# Edits to a minibinder against an S24/S26 peptidase domain protein

Target sequence: MQRIEIISNDVIQDGEIVLPIYTMSVSAGPPLPTSEEIDEEIDLNSFLVQHPNSTFFAKVVGNAMNFEGIKDGDLLVVDSYCKPENNKFILVQINHNLAIRRFRIFEDIEYIETPAGQYLPITDAFFDTLDFVGVITHLIHSY

Starting binder sequence: HNPTLEELANKENFERHARFSIREARRAGHRMAVRVLRKLLRKGGYESEIGVLVLQLIYRHDAAERAAAAQ

This is the structural model for those sequences.
Amino acid sequence: MQRIEIISNDVIQDGEIVLPIYTMSVSAGPPLPTSEEIDEEIDLNSFLVQHPNSTFFAKVVGNAMNFEGIKDGDLLVVDSYCKPENNKFILVQINHNLAIRRFRIFEDIEYIETPAGQYLPITDAFFDTLDFVGVITHLIHSY
Amino acid sequence: HNPTLEELANKENFERHARFSIREARRAGHRMAVRVLRKLLRKGGYESEIGVLVLQLIYRHDAAERAAAAQ
């Protein structure tokens, strides 16, 4: 069974930690030649949090979404202001429980995709059965 | 100032902030936020911890945008 636990509903951005991003080829198989050149710099707070005032963090408990690469202990960055886009994950509440669903657009119709792979059109009746909480903009998986 | 979760767990406070946020979301063309907030208002979202959280977050965003625009 999978649960989603909200960790923080306040984001405090104080100070910047700027780190380089190197452009290189990284292989999951045989090693590849690399070129080492700094293309840009990143502040992880600014990178992860687009809307500090509408963003919160949540923790995945359990492995029900493992088939989508969402594992126990994963950290979710959730933005309640962000507009959903095709193929993005959204956080919803169903019968008082938080759940992750994939947002789909097909032929200009908006759907959620259930874990079983069913496409449920987002209609006014849809909003009688669940509550939209936010768009999951990032998943942070720690090994 | 931005409302606390405790303040939004009150019906009068919730409804006042929700109506403001709906107006702002309409002005911004944010159709999903309008649908979400209207449902929360109709269904007594002040009685739900998630409903109160969602309103707080959307309201804080709108307030921050207005403050930035005023400068």

The target is a peptidase S24/S26A/S26B/S26C domain-containing protein from the Bacteroidota/Chlorobiota group, possibly just one domain of it. The binder has 71 residues. Its helix 3 lies against the target's Pro84 and the stretch from Asp124 to Phe132. Its helix 4 runs past the target's Val133, Phe56, Asn9 and His51, while a binder loop meets the target's Tyr81 and Lys83.

Every structure and binding outcome here is computed, and none comes from experiment. Each variant is built on the best design so far and compared with it.

## Variant 1

Problem: Does M32E/I50S hurt the binder's predicted binding?

Solution: Yes, it hurts predicted binding, and both edits are dropped. Met32 in binder helix 3 rests on the target's Pro84, Phe127 and Phe132, and Ile50 in helix 4 on the target's Gln93, Leu98 and Val133. The variant has no reliable pose. Putting polar side chains against these largely nonpolar patches may be the cost, but the edits cannot be judged separately.

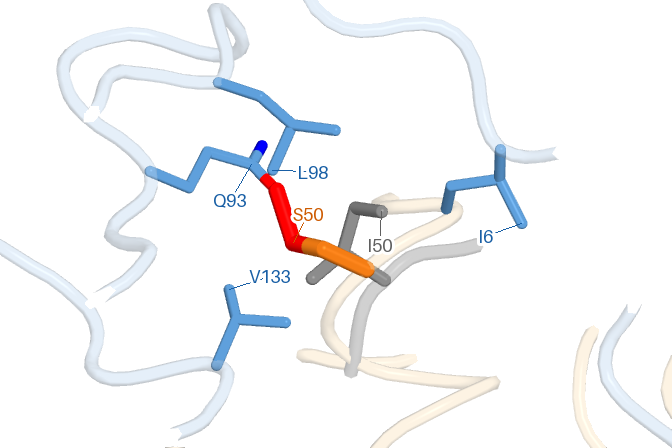
I50S near the target's Gln93, Leu98 and Val133, with the old side chain gray, the new one orange and target residues blue. In every panel, a dashed line is a polar contact in that particular model; the text follows the consensus of the predictions, so the two can differ.

## Variant 2

Problem: What does H30K do to the modelled interaction with the target?

Solution: It loosens the modelled interaction, so His30 stays. This binder loop residue hydrogen-bonds to the backbone of the target's Tyr81 and leans on Tyr81 and Lys83. With lysine, the complex cannot be placed with confidence, leaving no new contacts to explain the loss.

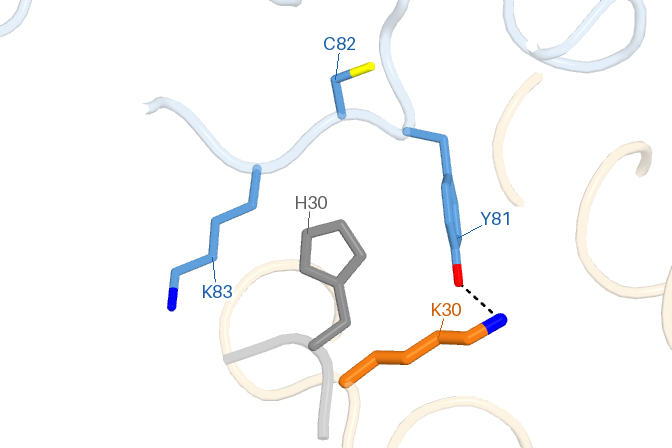
H30K beside the target's Tyr81, Cys82 and Lys83.

## Variant 3

Problem: In which direction does H61F push predicted binding?

Solution: Sharply downward in the prediction, and the edit is discarded. His61 in binder helix 4 nestles against the target's His51 and Tyr81, whereas the phenylalanine variant yields no trustworthy pose. Phenylalanine is aromatic too, but larger and without ring nitrogens, which suggests that histidine's size or polarity matters.

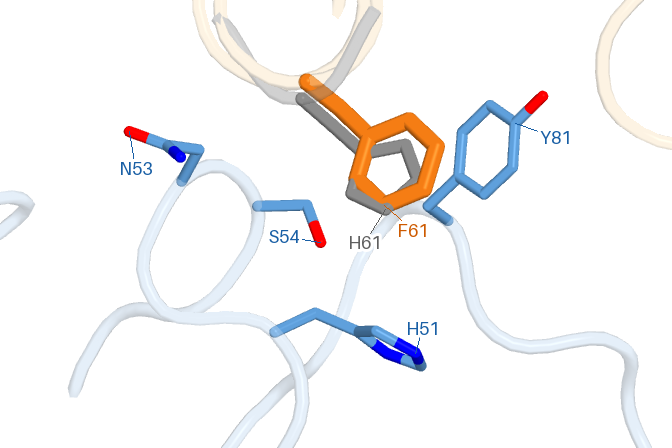
H61F with the target's His51, Asn53, Ser54 and Tyr81.

## Variant 4

Problem: In predicted binding, is H30N an improvement or a regression?

Solution: A predicted improvement, and Asn30 is carried forward. Like histidine, the binder's asparagine hydrogen-bonds to the target's Tyr81 backbone and touches Lys83, though it gives up packing against Tyr81. A compact amide may fit this loop more comfortably, but no added contact accounts for the gain.

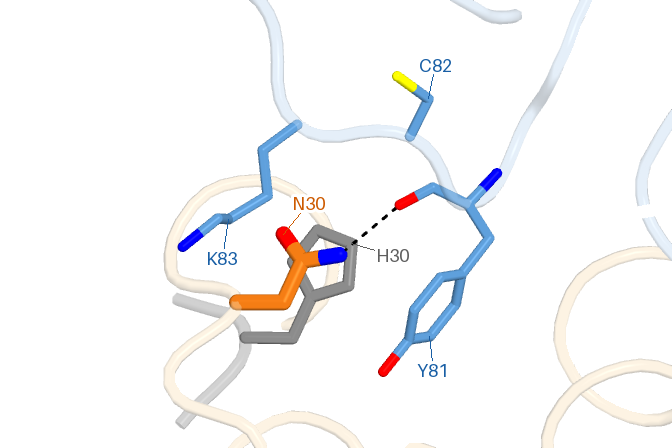
H30N beside the target's Tyr81, Cys82 and Lys83.

## Variant 5

Problem: Is L57Y/H61F a predicted upgrade?

Solution: No, it is a large predicted downgrade, and neither edit is kept. In binder helix 4, Leu57 sits on the target's Ser54, Phe56 and Ser80, and His61 on the target's His51 and Tyr81. No dependable pose emerges after the edits. H61F was already very damaging alone, so this says little about tyrosine at 57.

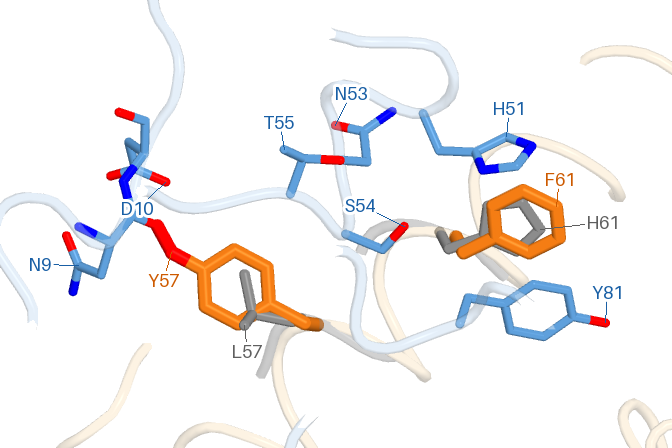
L57Y/H61F near the target's Asn9, His51, Ser54 and Tyr81.

## Variant 6

Problem: If L57N were made, would predicted binding suffer?

Solution: No, it is predicted to hold steady, and Leu57 remains. The binder's asparagine still touches the target's Ser54 and Ser80, trading leucine's contact with Phe56 for a hydrogen bond to Ser80. Elsewhere, binder Arg35 gains a salt bridge to target Glu110, and binder Gln56 loses its hydrogen bond to target Asn9. This partly polar patch seems to accept either side chain.

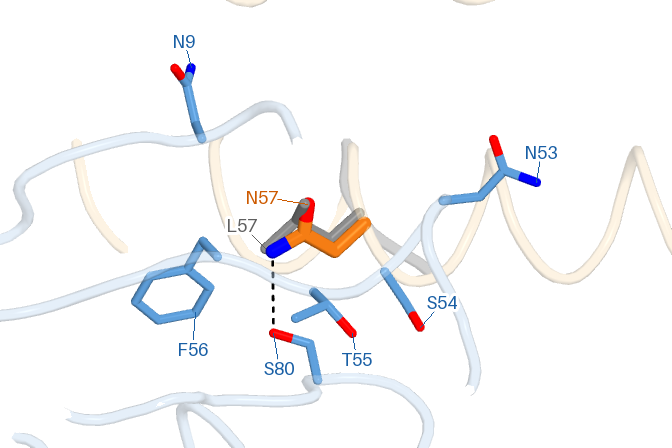
L57N among the target's Ser54, Phe56 and Ser80.

## Variant 7

Problem: Does H61I hurt the binder's modelled binding?

Solution: Yes, modelled binding is badly hurt, and His61 is retained. Isoleucine replaces the ring that lies against the target's His51 and Tyr81, and the pose becomes uncertain. Both an aromatic and an aliphatic replacement have now fared poorly, so hydrophobic bulk apparently cannot stand in for this polar ring.

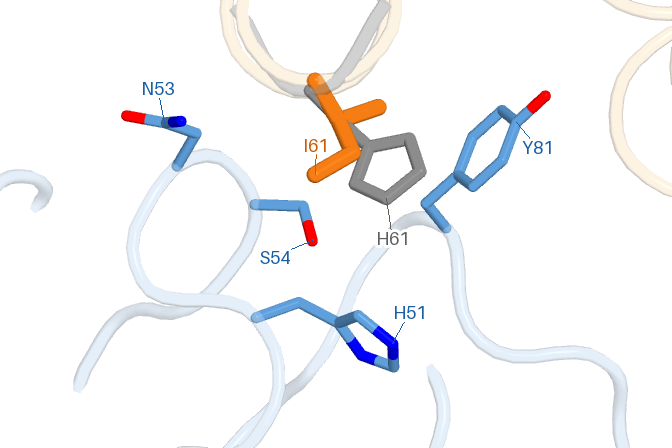
H61I with the target's His51, Asn53, Ser54 and Tyr81.

## Variant 8

Problem: What does A25R/G29E do to the predicted interaction?

Solution: It greatly loosens the predicted interaction, and the pair is set aside. Ala25 in binder helix 2 only grazes the target's Tyr81, and Gly29 in the following loop only grazes the target's Lys83. The variant has no credible pose. Long, charged side chains might crowd this edge, or the loop may need glycine's flexibility, but neither edit is tested alone.

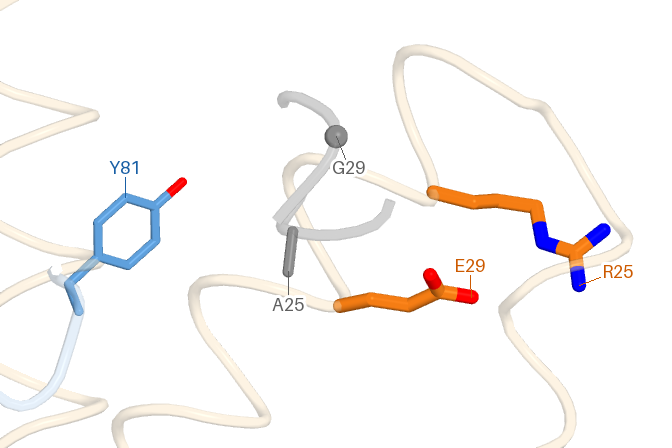
A25R/G29E near the target's Tyr81, with the variant laid onto the earlier design's pose.

## Variant 9

Problem: In which direction does D62L push computed binding?

Solution: Strongly upward in the computation, and Leu62 joins the best design so far. Asp62 in binder helix 4 hardly reaches the target's Tyr81. Leucine packs against it, and binder Ala33 comes into contact with it too. The likely reason is that a nonpolar side chain covers a tyrosine ring better than a carboxylate, which prefers water.

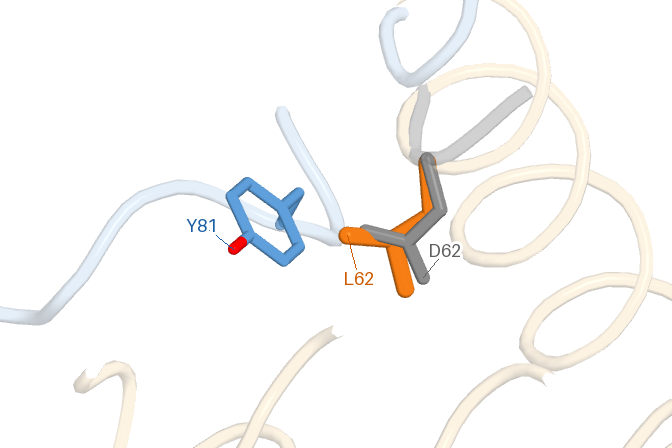
D62L beside the target's Tyr81.

## Variant 10

Problem: In predicted binding, is N30T an improvement or a regression?

Solution: A large predicted regression, so Asn30 stays. In the current design, asparagine hydrogen-bonds to the target's Tyr81 backbone and touches both Tyr81 and Lys83. Threonine still touches and hydrogen-bonds to Tyr81, but no longer through the target's backbone, and it loses Lys83. Binder Arg35 also loses a hydrogen bond to the target's Thr123 backbone. Threonine's branching close to the main chain may sit badly in this loop.

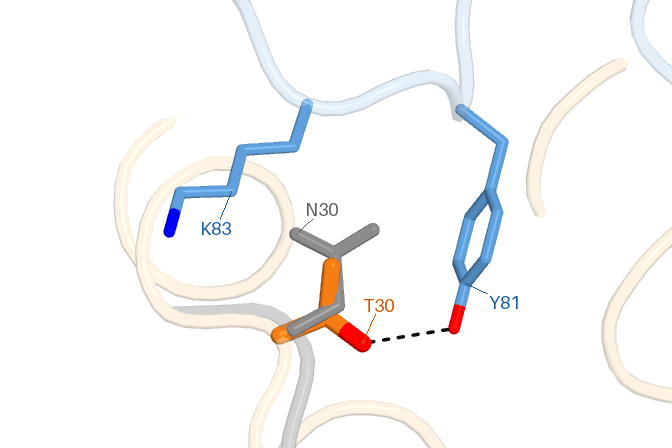
N30T next to the target's Tyr81 and Lys83.

## Variant 11

Problem: Is M32W/L53F a predicted upgrade?

Solution: Yes, a predicted upgrade, and both edits are adopted. In this design, binder Met32 touches the target's Pro84 and Phe127, and tryptophan extends that reach to Lys83, Phe103 and Phe132. In helix 4, binder Leu53 touches the target's Asn9, and phenylalanine adds Ile6 and Phe56.

Binder Arg35 loses its hydrogen bond to the target's Thr123 backbone, as does binder Lys39 to the Phe127 and Asp128 backbone. Broader nonpolar packing plausibly outweighs these losses, though neither ring can take the credit alone.

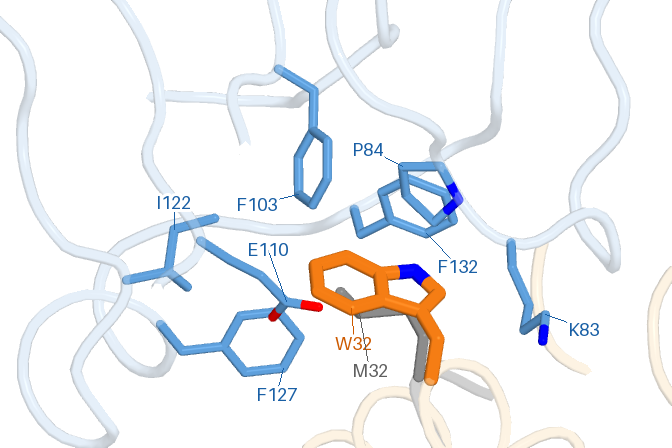
M32W among the target's Lys83, Pro84, Phe103, Phe127 and Phe132.

## Variant 12

Problem: If I50Q were made, would modelled binding suffer?

Solution: No, modelled binding would hold steady, and Ile50 is kept. By now, the binder's isoleucine rests only on the target's Gln93. Glutamine keeps that contact, reaches Asp131 and hydrogen-bonds to the Phe132 backbone. The new bond may merely repay the cost of taking an amide out of water.

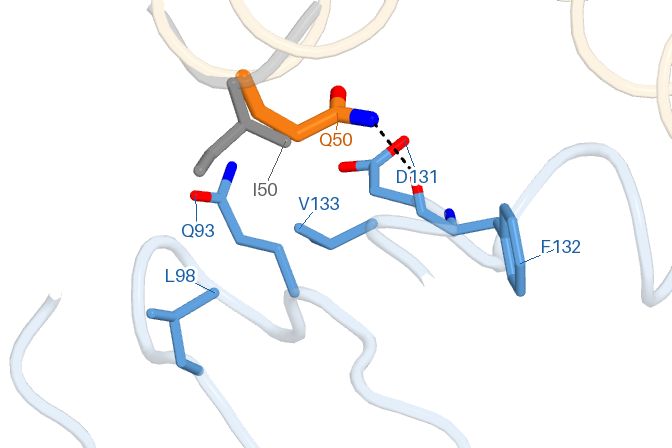
I50Q near the target's Gln93, Asp131 and Phe132.

## Variant 13

Problem: Does N30R hurt the binder's predicted binding?

Solution: No, predicted binding is essentially unchanged, and Asn30 remains. Arginine lies against the target's Tyr81 but gives up asparagine's backbone hydrogen bond and its contact with Lys83. Binder Ile58 also leaves Tyr81. That hydrogen bond therefore looks dispensable in this design, and positive charge alone is unlikely to explain the earlier lysine result.

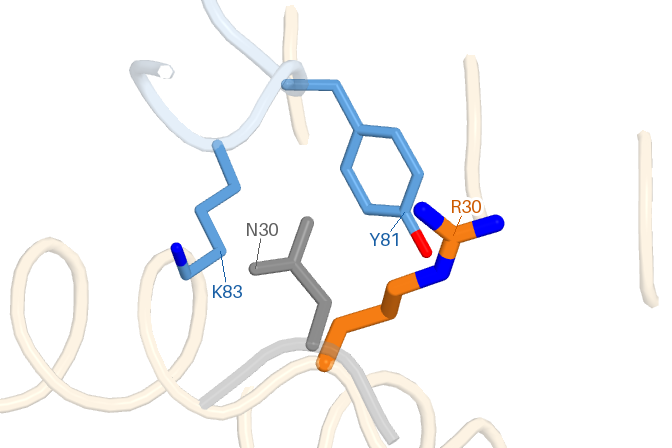
N30R next to the target's Tyr81 and Lys83.

## Variant 14

Problem: What does L5Y/K43R do to the computed interaction?

Solution: Nothing notable; the computed interaction holds, and neither edit is adopted. Leu5 in binder helix 1 just brushes the target's Asn9, and tyrosine finds no lasting contact. Lys43 in helix 3 rests on the target's Asp128, which arginine scarcely meets. Both positions appear peripheral, and the second edit preserves the positive charge.

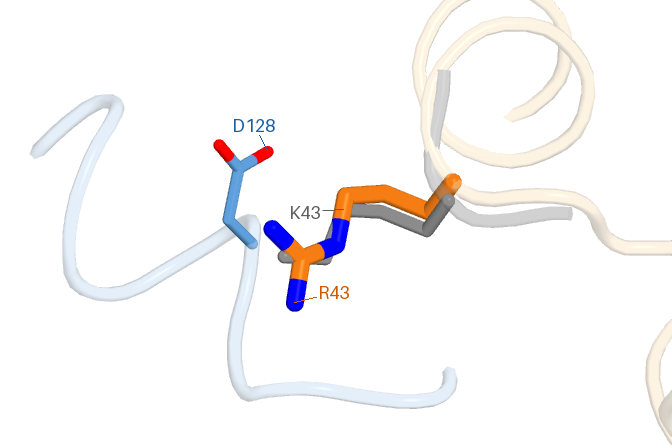
K43R near the target's Asp128.

## Variant 15

Problem: In which direction does A25Y/R60L push predicted binding?

Solution: Steeply downward in the prediction, and both edits are dropped. Binder Tyr25 packs against the target's Tyr81, which alanine only skimmed. Arg60 in binder helix 4 forms a salt bridge with the target's Asp10 and hydrogen-bonds to the Asn9 and Asn53 backbone, while leucine retains only the packing on Asn53.

Binder Asn30 also loses its hydrogen bond to Tyr81, binder Ala33 leaves that residue, and binder Phe53 leaves Asn9. Crowding at Tyr81 or the lost polar bonds could be responsible, and this variant cannot tell them apart.

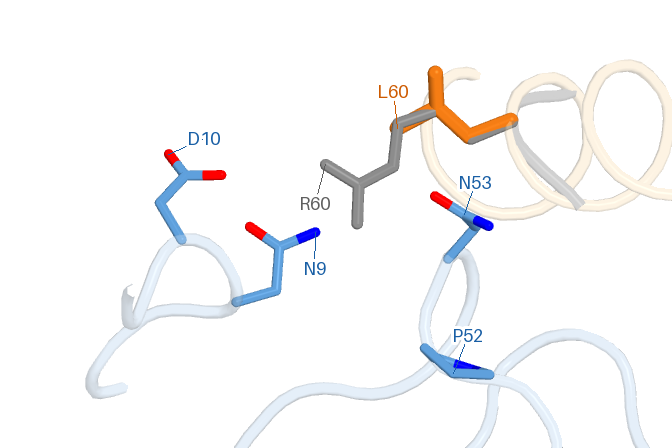
R60L beside the target's Asn9, Asp10 and Asn53.

## Variant 16

Problem: In modelled binding, is R60E an improvement or a regression?

Solution: Neither; it is modelled as on par, so Arg60 stays. The binder's glutamate abandons the salt bridge to the target's Asp10 and the backbone hydrogen bonds, remaining only faintly in touch with Asn53. Those bonds evidently add little, perhaps because water competes for them. This shifts suspicion for the previous result toward A25Y.

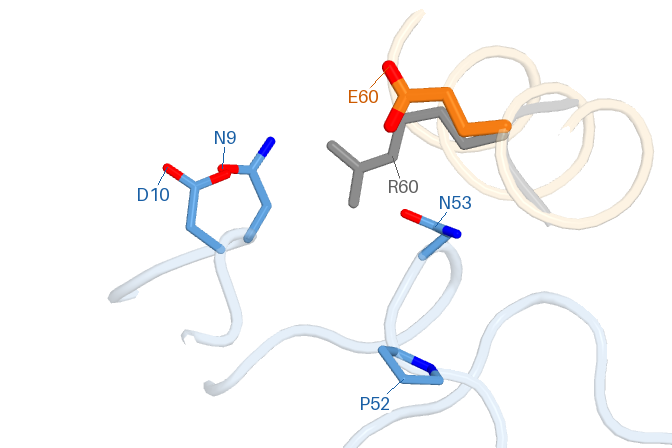
R60E beside the target's Asn9, Asp10 and Asn53.

## Variant 17

Problem: Is W32F/L62Y a predicted upgrade?

Solution: No, a predicted downgrade, so Trp32 and Leu62 are retained. Binder Phe32 keeps the target's Pro84, Phe127 and Phe132 but misses Lys83 and Phe103. Binder Tyr62 touches the target's Tyr81 as leucine did, yet binder Asn30, Ala33 and Ile58 all stop packing there. Binder Val36 gains contact with target Phe127. The smaller ring at 32, the bulkier side chain at 62, or both may be to blame.

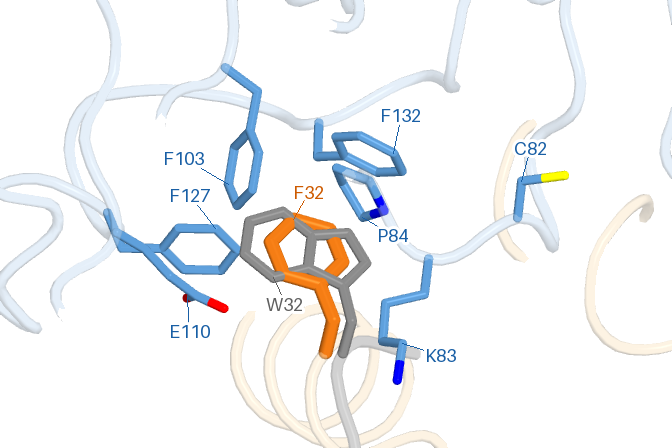
W32F among the target's Lys83, Pro84, Phe103, Phe127 and Phe132.

## Variant 18

Problem: If I50L/R60L were made, would predicted binding suffer?

Solution: No, it is expected to hold steady, and the best design so far is unchanged. Binder Leu50 keeps isoleucine's contact with the target's Gln93 and adds Val133. Binder Leu60 again sheds arginine's polar bonds while resting on the target's Asn53. Unless the edits offset each other, leucine is tolerated at 60, which further implicates A25Y in variant 15.

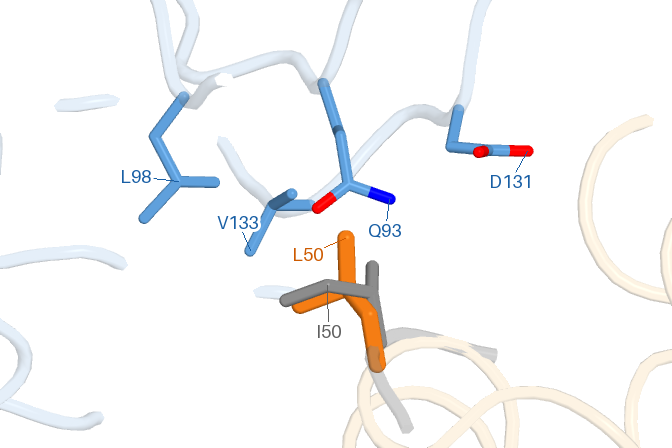
I50L near the target's Gln93, Leu98 and Val133.

## Variant 19

Problem: Does L5F/I58L hurt the binder's computed binding?

Solution: No, computed binding is essentially unchanged, and neither edit is kept. Binder Phe5 loses leucine's glancing touch on the target's Asn9 and makes no stable contact. In binder helix 4, Leu58 lies on the target's Ser80 and Tyr81 just as isoleucine does, so similar size and chemistry seem to suffice.

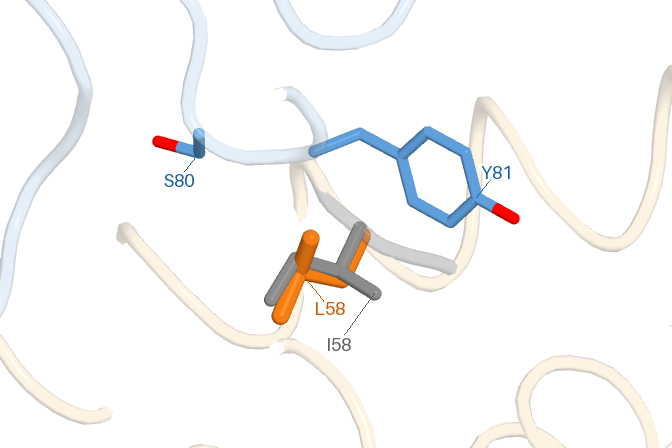
I58L beside the target's Ser80 and Tyr81.

## The best design

The best design overall is variant 11, which carries H30N/M32W/L53F/D62L. It is predicted to bind far better than the starting design, and its interface is modelled with confidence.

Final binder sequence: HNPTLEELANKENFERHARFSIREARRAGNRWAVRVLRKLLRKGGYESEIGVFVLQLIYRHLAAERAAAAQ

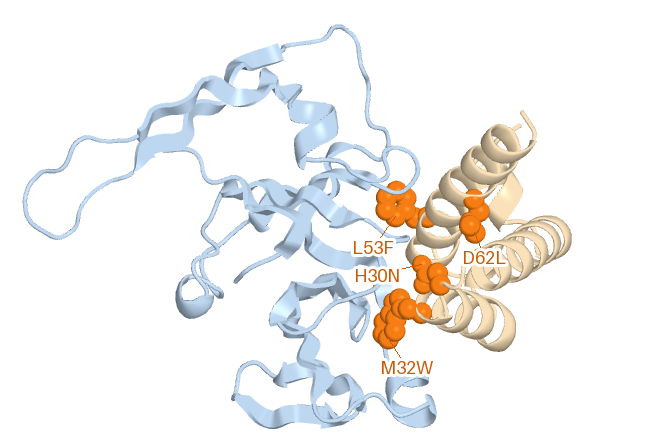
The whole final complex, with the target pale blue, the binder pale orange and side chains that differ from the start as orange spheres.

## What this target wants from a binder

The predictions favor close, largely nonpolar packing around the target's Tyr81. Leucine at binder position 62 gives the largest predicted gain, and isoleucine or leucine at 58 appears to serve alongside it. Histidine is favored at 61, against the target's His51 and Tyr81. Asparagine is the preferred residue at 30, with arginine comparable in the later design.

They also favor tryptophan at binder position 32, on the target's patch of Pro84, Phe103, Phe127 and Phe132, together with phenylalanine at 53, against Ile6 and Phe56. The evidence supports these as a pair. Binder Arg35, Lys39 and Arg42 form modelled salt bridges with the target's Glu110, Asp124, Asp131 and Asp128, but are never edited, so their importance is untested.

Binder positions 5, 43, 50 and 60 look more forgiving, and 57 accepts leucine or asparagine. Adding or removing a hydrogen bond at such places need not change predicted binding.

The predictions argue against phenylalanine or isoleucine at 61, lysine or threonine at 30, and aspartate at 62. On the weaker evidence of paired edits, they also disfavor M32E/I50S, W32F/L62Y and large side chains in place of Ala25 or Gly29, where the binder approaches the target's Tyr81 and Lys83.